The target is the BclA C-terminal domain-containing protein from Eubacteriales.

Target sequence: MSIVPVPGPTGATGPTGPIGPTGPTGTAPAPQALYAVAPAAQTPASAGSSLTFPTNQMVLGTEITHTAGSGDFILTQPGSYEVHYTVNAASSDAPTLASVQLNANGTLVPGSLATNSIATSGKPVLLANTTALTIPGTTTLTLVTNTANTTFTNGSILIHKLS

Starting nanobody binder, numbered sequentially: QVQLVETGGGLVQPGGSLKLSCAASGSISDFLQMGWYRQAPGKQRELVATMLSDGASGSEDSVKGRFTISRDNAKNTVYLQMNSLKPEDTAVYYCNAMKLDGTIYHYWGQGTQVTVSS

Backbone model:
Amino acid sequence: MSIVPVPGPTGATGPTGPIGPTGPTGTAPAPQALYAVAPAAQTPASAGSSLTFPTNQMVLGTEITHTAGSGDFILTQPGSYEVHYTVNAASSDAPTLASVQLNANGTLVPGSLATNSIATSGKPVLLANTTALTIPGTTTLTLVTNTANTTFTNGSILIHKLS
Amino acid sequence: QVQLVETGGGLVQPGGSLKLSCAASGSISDFLQMGWYRQAPGKQRELVATMLSDGASGSEDSVKGRFTISRDNAKNTVYLQMNSLKPEDTAVYYCNAMKLDGTIYHYWGQGTQVTVSS
Repeated sequence: MSIVPVPGPTGATGPTGPIGPTGPTGTAPAPQALYAVAPAAQTPASAGSSLTFPTNQMVLGTEITHTAGSGDFILTQPGSYEVHYTVNAASSDAPTLASVQLNANGTLVPGSLATNSIATSGKPVLLANTTALTIPGTTTLTLVTNTANTTFTNGSILIHKLS
Repeated sequence: QVQLVETGGGLVQPGGSLKLSCAASGSISDFLQMGWYRQAPGKQRELVATMLSDGASGSEDSVKGRFTISRDNAKNTVYLQMNSLKPEDTAVYYCNAMKLDGTIYHYWGQGTQVTVSS
């Protein structure tokens, strides 16, 4: 009595090849940012004067430098940077304009201008802007007033390298 | 390029009056702000009076009620009426204008001398 062989099931698909080696871990660029604050009142002597920042609240990396109390922010490497600033402005000589801008090596950073009208003596107004710049080499950023007789309080500036 | 020319300075007795004029070479309706500043010997230049583009105007406390800023857009001229003049008002008076053209431009006149003395 012979048993008729039943065809076996189709063989399993061969084993999936081994998972390839994990690709090399990508190296993200080290973060490059600086956040400085100036909470106390300051009254620059003239239009074109830099605001000063006594406190470096956050520093990431080494490519953006600022000496505490200076008005100068040094971008040491080529690349693209984002800059955001805020400050309150008041004057005893209302009505008057208040205005600030960012300068890169003494030249206006396009789009960084902020203006407001102080309608009431001693009542502060906000000046703020966000801008970006691409630099070919070492660059000094300053936040400068376009007006005399303006007292600035509660200032902050954030500089962030994008690439 | 804007040029500003001040006129109307001079010697005046205490209690007297002067009217300063600042003629602009272009339309003053384009300025964000016009104003008068003064500089006494050995002092920093100080703001005296301002006029904003919307017509809001004011003067600093030491001259409030005595000095009035005004304008005539048709003549492209800004004025400073100075009344009840005091010896401490002795200074060079400068016209200033602020214009937005990509950035803030400041234009200054050459100044006009005001001397208040008996």

All structures and binding changes here are computed predictions, not measurements.

What happens when the binder changes Q to T at position 33, in CDR1, and I to Y at position 104, in CDR3? Q33 hydrogen-bonds to the backbone of target L97, and I104 rests against target N146.

Result: The variant is a far poorer predicted binder, with no reliable placement on the target. Either change could be responsible, and the starting design remains the parent sequence.

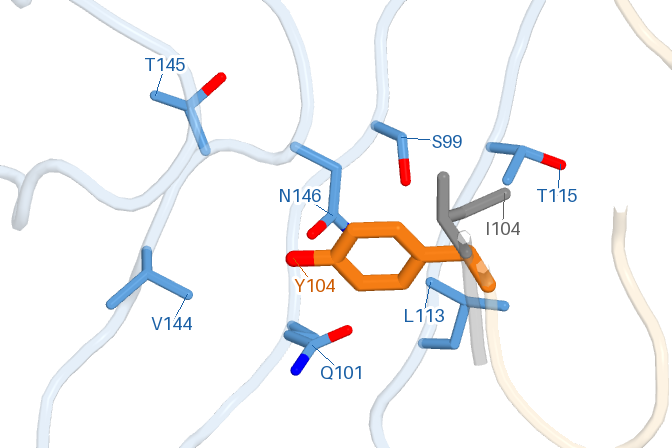
I to Y at position 104, overlaid on the parent's pose near target S99 and N146, with the old side chain gray, the new one orange and target residues blue. Each close-up shows one of several predicted models, with close polar atoms joined by dashes; a bond that most other predictions lack is treated as absent in the text.

How does the binder fare with I to F at position 104 and H to E at position 106? In CDR3, I104 contacts target N146, and H106 hydrogen-bonds to that residue's backbone.

Result: This is a better predicted binder and becomes the parent sequence. F104 lies against target S99 and N146, while E106 only grazes target A47. Binder L100 gains contact with target L113, and binder T103 loses its hydrogen bond to target Q101. Broader packing by the phenyl ring may outweigh the lost bonds, though neither change is tested alone.

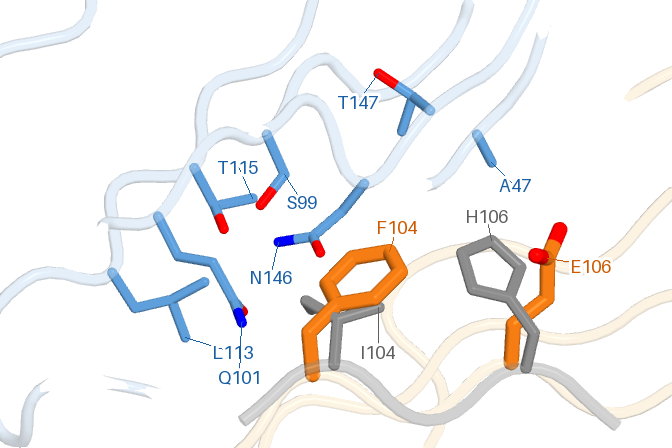
I to F at position 104 and H to E at position 106, with target A47, S99 and N146.

What follows from Q to H at position 33, T to F at position 50 and G to F at position 58? Q33 now hydrogen-bonds to target T96 and L97. In CDR2, T50 hydrogen-bonds to the backbone of target P95, a residue that G58 brushes.

Result: A much poorer predicted binder emerges, without a dependable bound structure. Phenylalanine cannot replace threonine's hydroxyl, and the added rings may crowd the target loop.

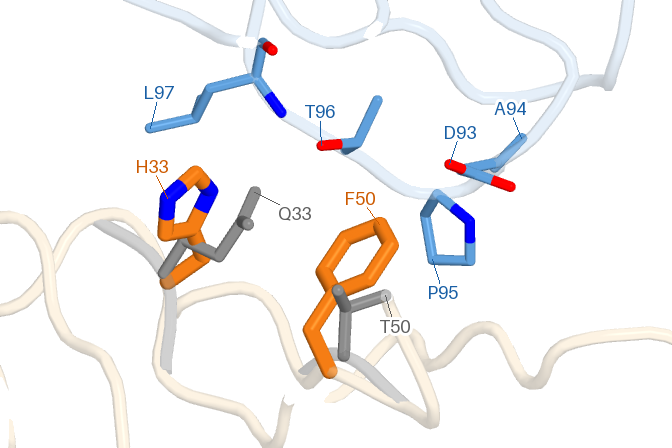
Q to H at position 33 and T to F at position 50, overlaid on the parent's pose beside target P95, T96 and L97.

What does M to V at position 98 do? This CDR3 methionine sits against target L97 and T147.

Result: The variant is a better predicted binder, so V98 is carried forward. It keeps the contact with target L97, while binder F104 picks up target T147 and binder L100 shifts from target L113 to T115. The shorter, branched side chain probably lets CDR3 settle more snugly.

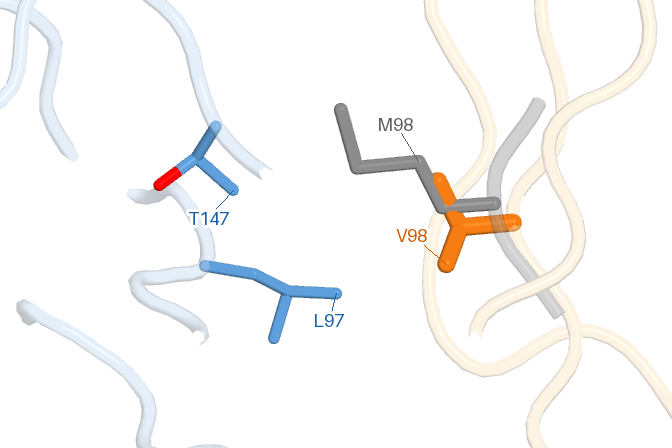
M to V at position 98, with target L97 and T147.

How does CDR2 respond to L to W at position 52 and G to W at position 58? L52 lies across target P95, T96 and L97, while G58 just reaches P95.

Result: This is a far poorer predicted binder, whose position on the target is uncertain. The indole rings may be too bulky for such a close approach.

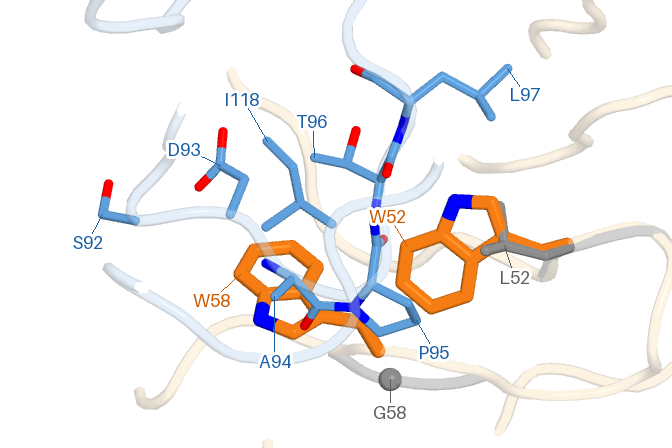
L to W at position 52 and G to W at position 58, overlaid on the parent's pose along target P95, T96 and L97.

What if CDR3 takes L to Y at position 100, G to L at position 102 and F to L at position 104? L100 contacts target T115, G102 skims target L108 and L113, and F104 covers target S99, N146 and T147.

Result: The combination is a much poorer predicted binder and cannot be placed reliably. Losing the ring at 104 may matter, but this variant cannot separate the causes.

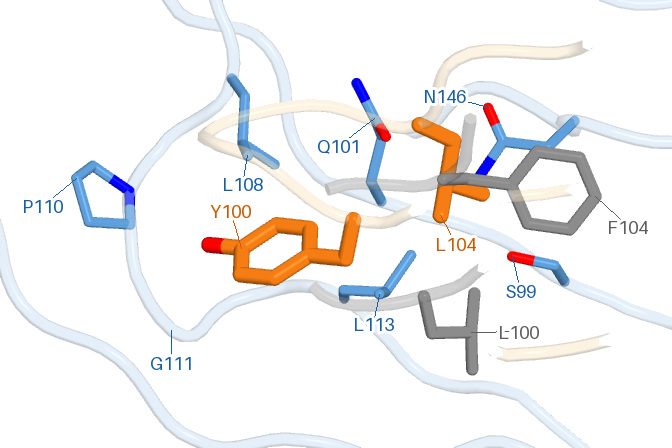
F to L at position 104 and L to Y at position 100, with target S99, L113 and N146.

What about L to Y at position 100 alone, replacing the leucine beside target T115?

Result: It too is a far poorer predicted binder with no trustworthy placement. This change is enough to disrupt the modelled interface, perhaps because the long, rigid phenol does not fit. Its earlier companions are not thereby shown to be harmless.

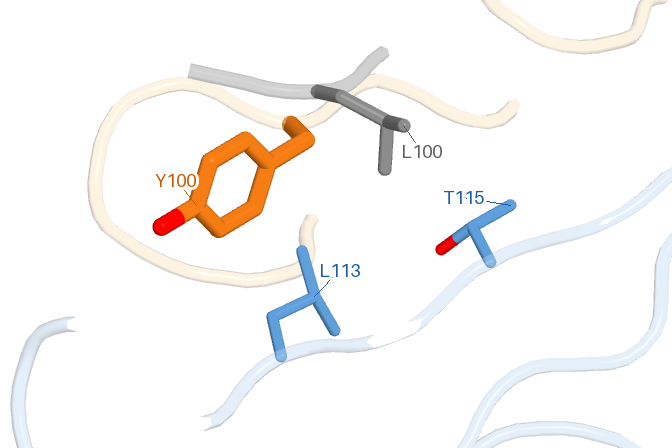
L to Y at position 100, with target L113 and T115.

What comes of Q to K at position 33 with G to M at position 58? Q33 touches target L97 and hydrogen-bonds to its backbone, while G58 grazes target P95.

Result: The variant is a poorer predicted binder. K33 still touches target L97 but loses the bond, and M58 meets target A94 and P95. A partly buried lysine charge or crowding by methionine could cancel the benefit of added contact.

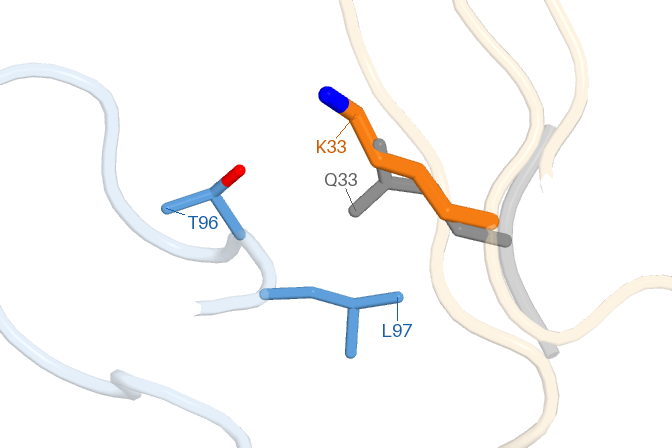
Q to K at position 33, with target T96 and L97.

How does L to W at position 32 play out? This CDR1 leucine leans on target L97.

Result: It is a comparable predicted binder, and the parent sequence stays. Despite its size, W32 hardly reaches target L97, suggesting that close packing from this position contributes little.

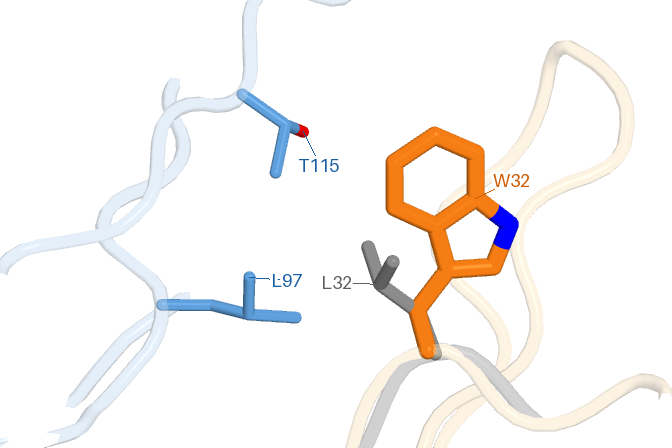
L to W at position 32, with target L97 and T115.

What is the effect of V to P at position 98 with G to N at position 102? V98 contacts target L97, and G102 lightly touches target L108 and L113.

Result: This pair makes a much poorer predicted binder, with no clear bound arrangement. Adding proline and removing glycine both restrict the backbone, so either might distort CDR3.

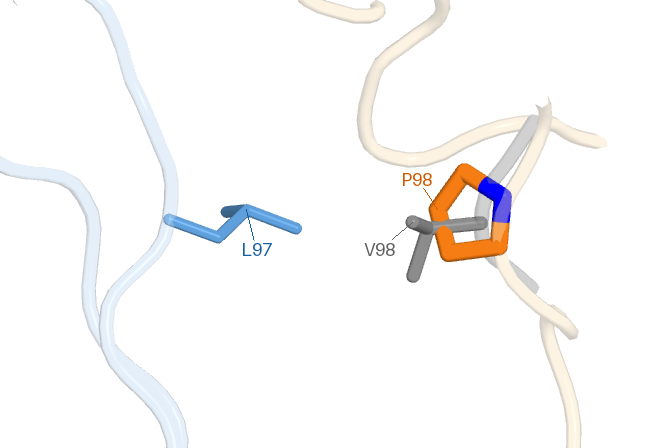
V to P at position 98, overlaid on the parent's pose beside target L97.

How do L to R at position 32, T to I at position 103 and F to Q at position 104 fare together? L32 meets target L97, T103 brushes target L108 and L113, and F104 spans target S99, N146 and T147.

Result: The variant is a far poorer predicted binder that lacks a credible placement. Trading the phenyl ring for a flexible amide is a plausible cause, though the other changes may contribute.

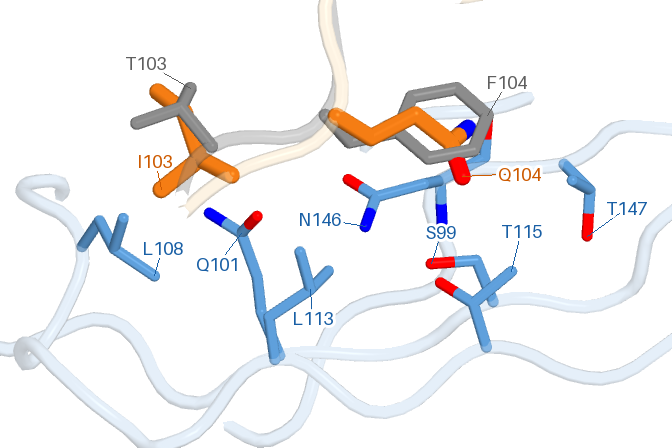
F to Q at position 104 and T to I at position 103, overlaid on the parent's pose near target S99, L108 and N146.

What does V to P at position 98 do by itself, replacing the valine against target L97?

Result: Proline alone gives a much poorer predicted binder, again not reliably placed. It is close to valine in size, so its constrained backbone and missing amide hydrogen are the likelier problems.

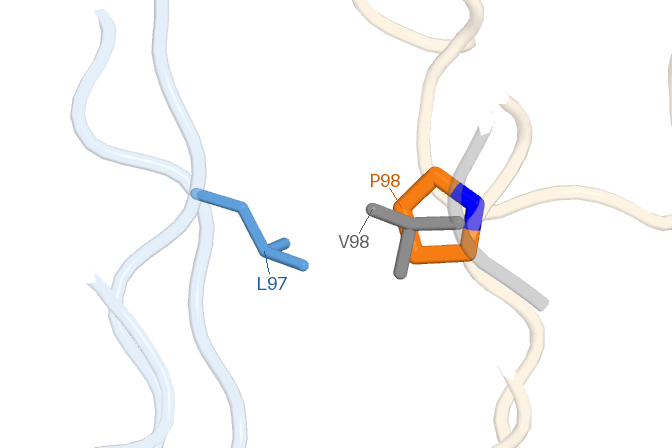
V to P at position 98, with target L97.

What happens with L to I at position 32 and F to M at position 104? L32 adjoins target L97, and F104 rests on target S99, N146 and T147.

Result: This is a far poorer predicted binder with an unresolved binding position. Both changes preserve hydrophobicity, so shape probably matters. Since position 32 tolerates tryptophan, suspicion falls on the loss of the flat ring at 104, without proof.

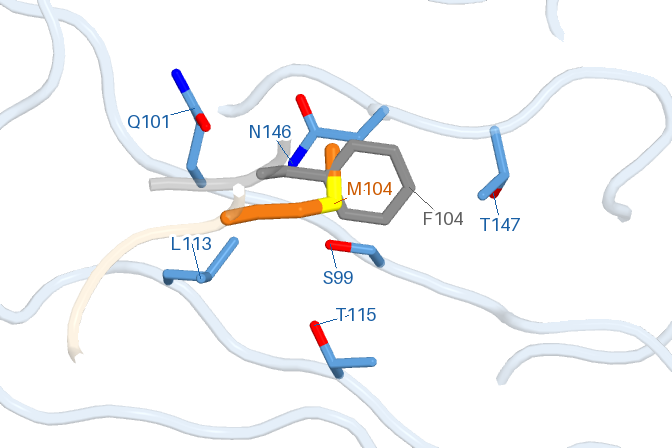
F to M at position 104, with target S99, N146 and T147.

Where do L to V at position 100 and T to E at position 103 lead? L100 presses against target T115, while T103 skims target L108 and L113.

Result: The variant is a better predicted binder and the new parent sequence. V100 only brushes target L113 and T115, while E103 lies against target L108. Glutamate's longer chain may supply useful reach, and valine may ease crowding, consistent with the tyrosine result at 100.

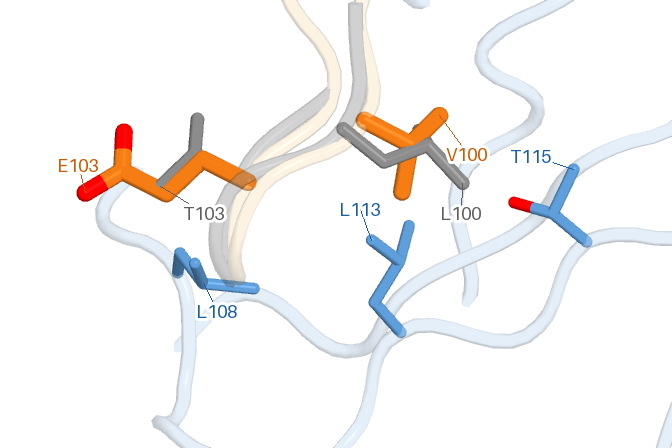
L to V at position 100 and T to E at position 103, with target L108, L113 and T115.

What of L to N at position 32, S to G at position 53 and S to T at position 57? L32 contacts target L97. In CDR2, S53 has no consistent partner on the target, and S57 grazes target P95.

Result: Together they yield a better predicted binder, and all are kept. N32 touches target L97 only lightly, G53 still lacks a partner, and T57 still grazes target P95. These contacts do not explain the gain.

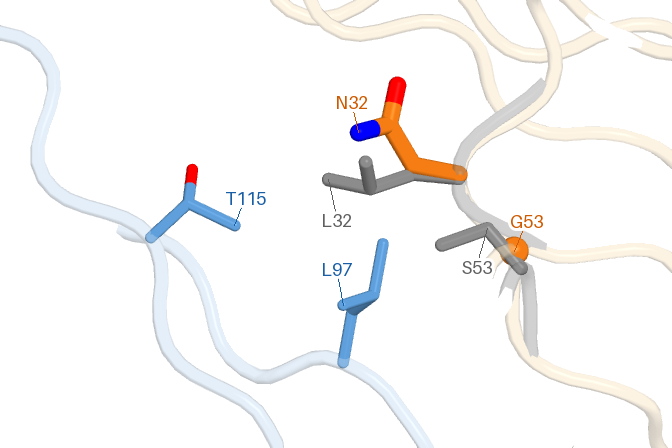
L to N at position 32 and S to G at position 53, with target L97 and T115.

How does Q to Y at position 33 compare? Q33 hydrogen-bonds to target T96 and the backbone of target L97, and also nestles against L97.

Result: It is about as good a predicted binder as the parent sequence, which is retained. Y33 loses the hydrogen bonds but lies against target T96 and L97, so ring packing may compensate.

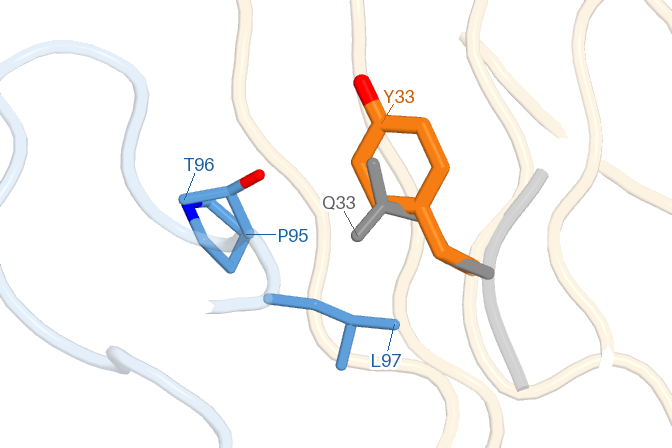
Q to Y at position 33, with target P95, T96 and L97.

The best design overall, a far better predicted binder than the start and with a confidently modelled interface, is: QVQLVETGGGLVQPGGSLKLSCAASGSISDFNQMGWYRQAPGKQRELVATMLGDGATGSEDSVKGRFTISRDNAKNTVYLQMNSLKPEDTAVYYCNAVKVDGEFYEYWGQGTQVTVSS

It carries the new residues N32, G53, T57, V98, V100, E103, F104 and E106.

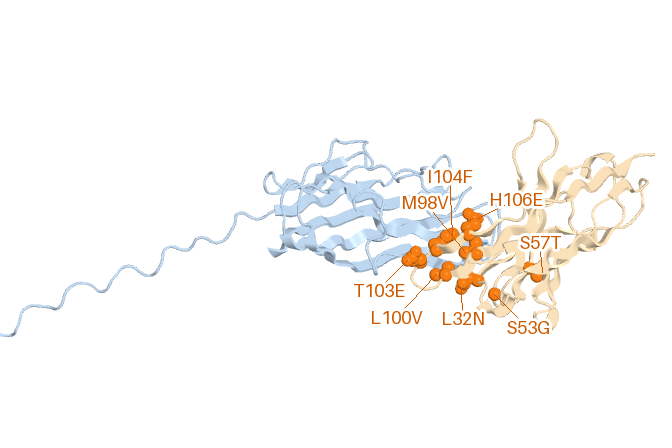
The whole final complex, with the target pale blue, the binder pale orange and side chains that differ from the start as orange spheres.

The predictions favor a binder that closely follows the target stretch from D93 to L97. Framework L47 meets target D93, the hydroxyl of binder T50 bonds to the target P95 backbone, and binder L52 covers target P95 to L97. Target L97 also takes a compact valine from position 98 and a hydrogen-bonding glutamine from position 33, where tyrosine does about as well. In CDR3, the favored designs place phenylalanine at 104 against target S99, N146 and T147, and glutamate at 103 against target L108, although each arrives alongside another change.

The predictions argue most directly against proline at binder position 98 and tyrosine at 100. On the weaker evidence of combined changes, they also disfavor large aromatics at 50, 52 and 58, and replacing F104 with leucine, methionine or glutamine.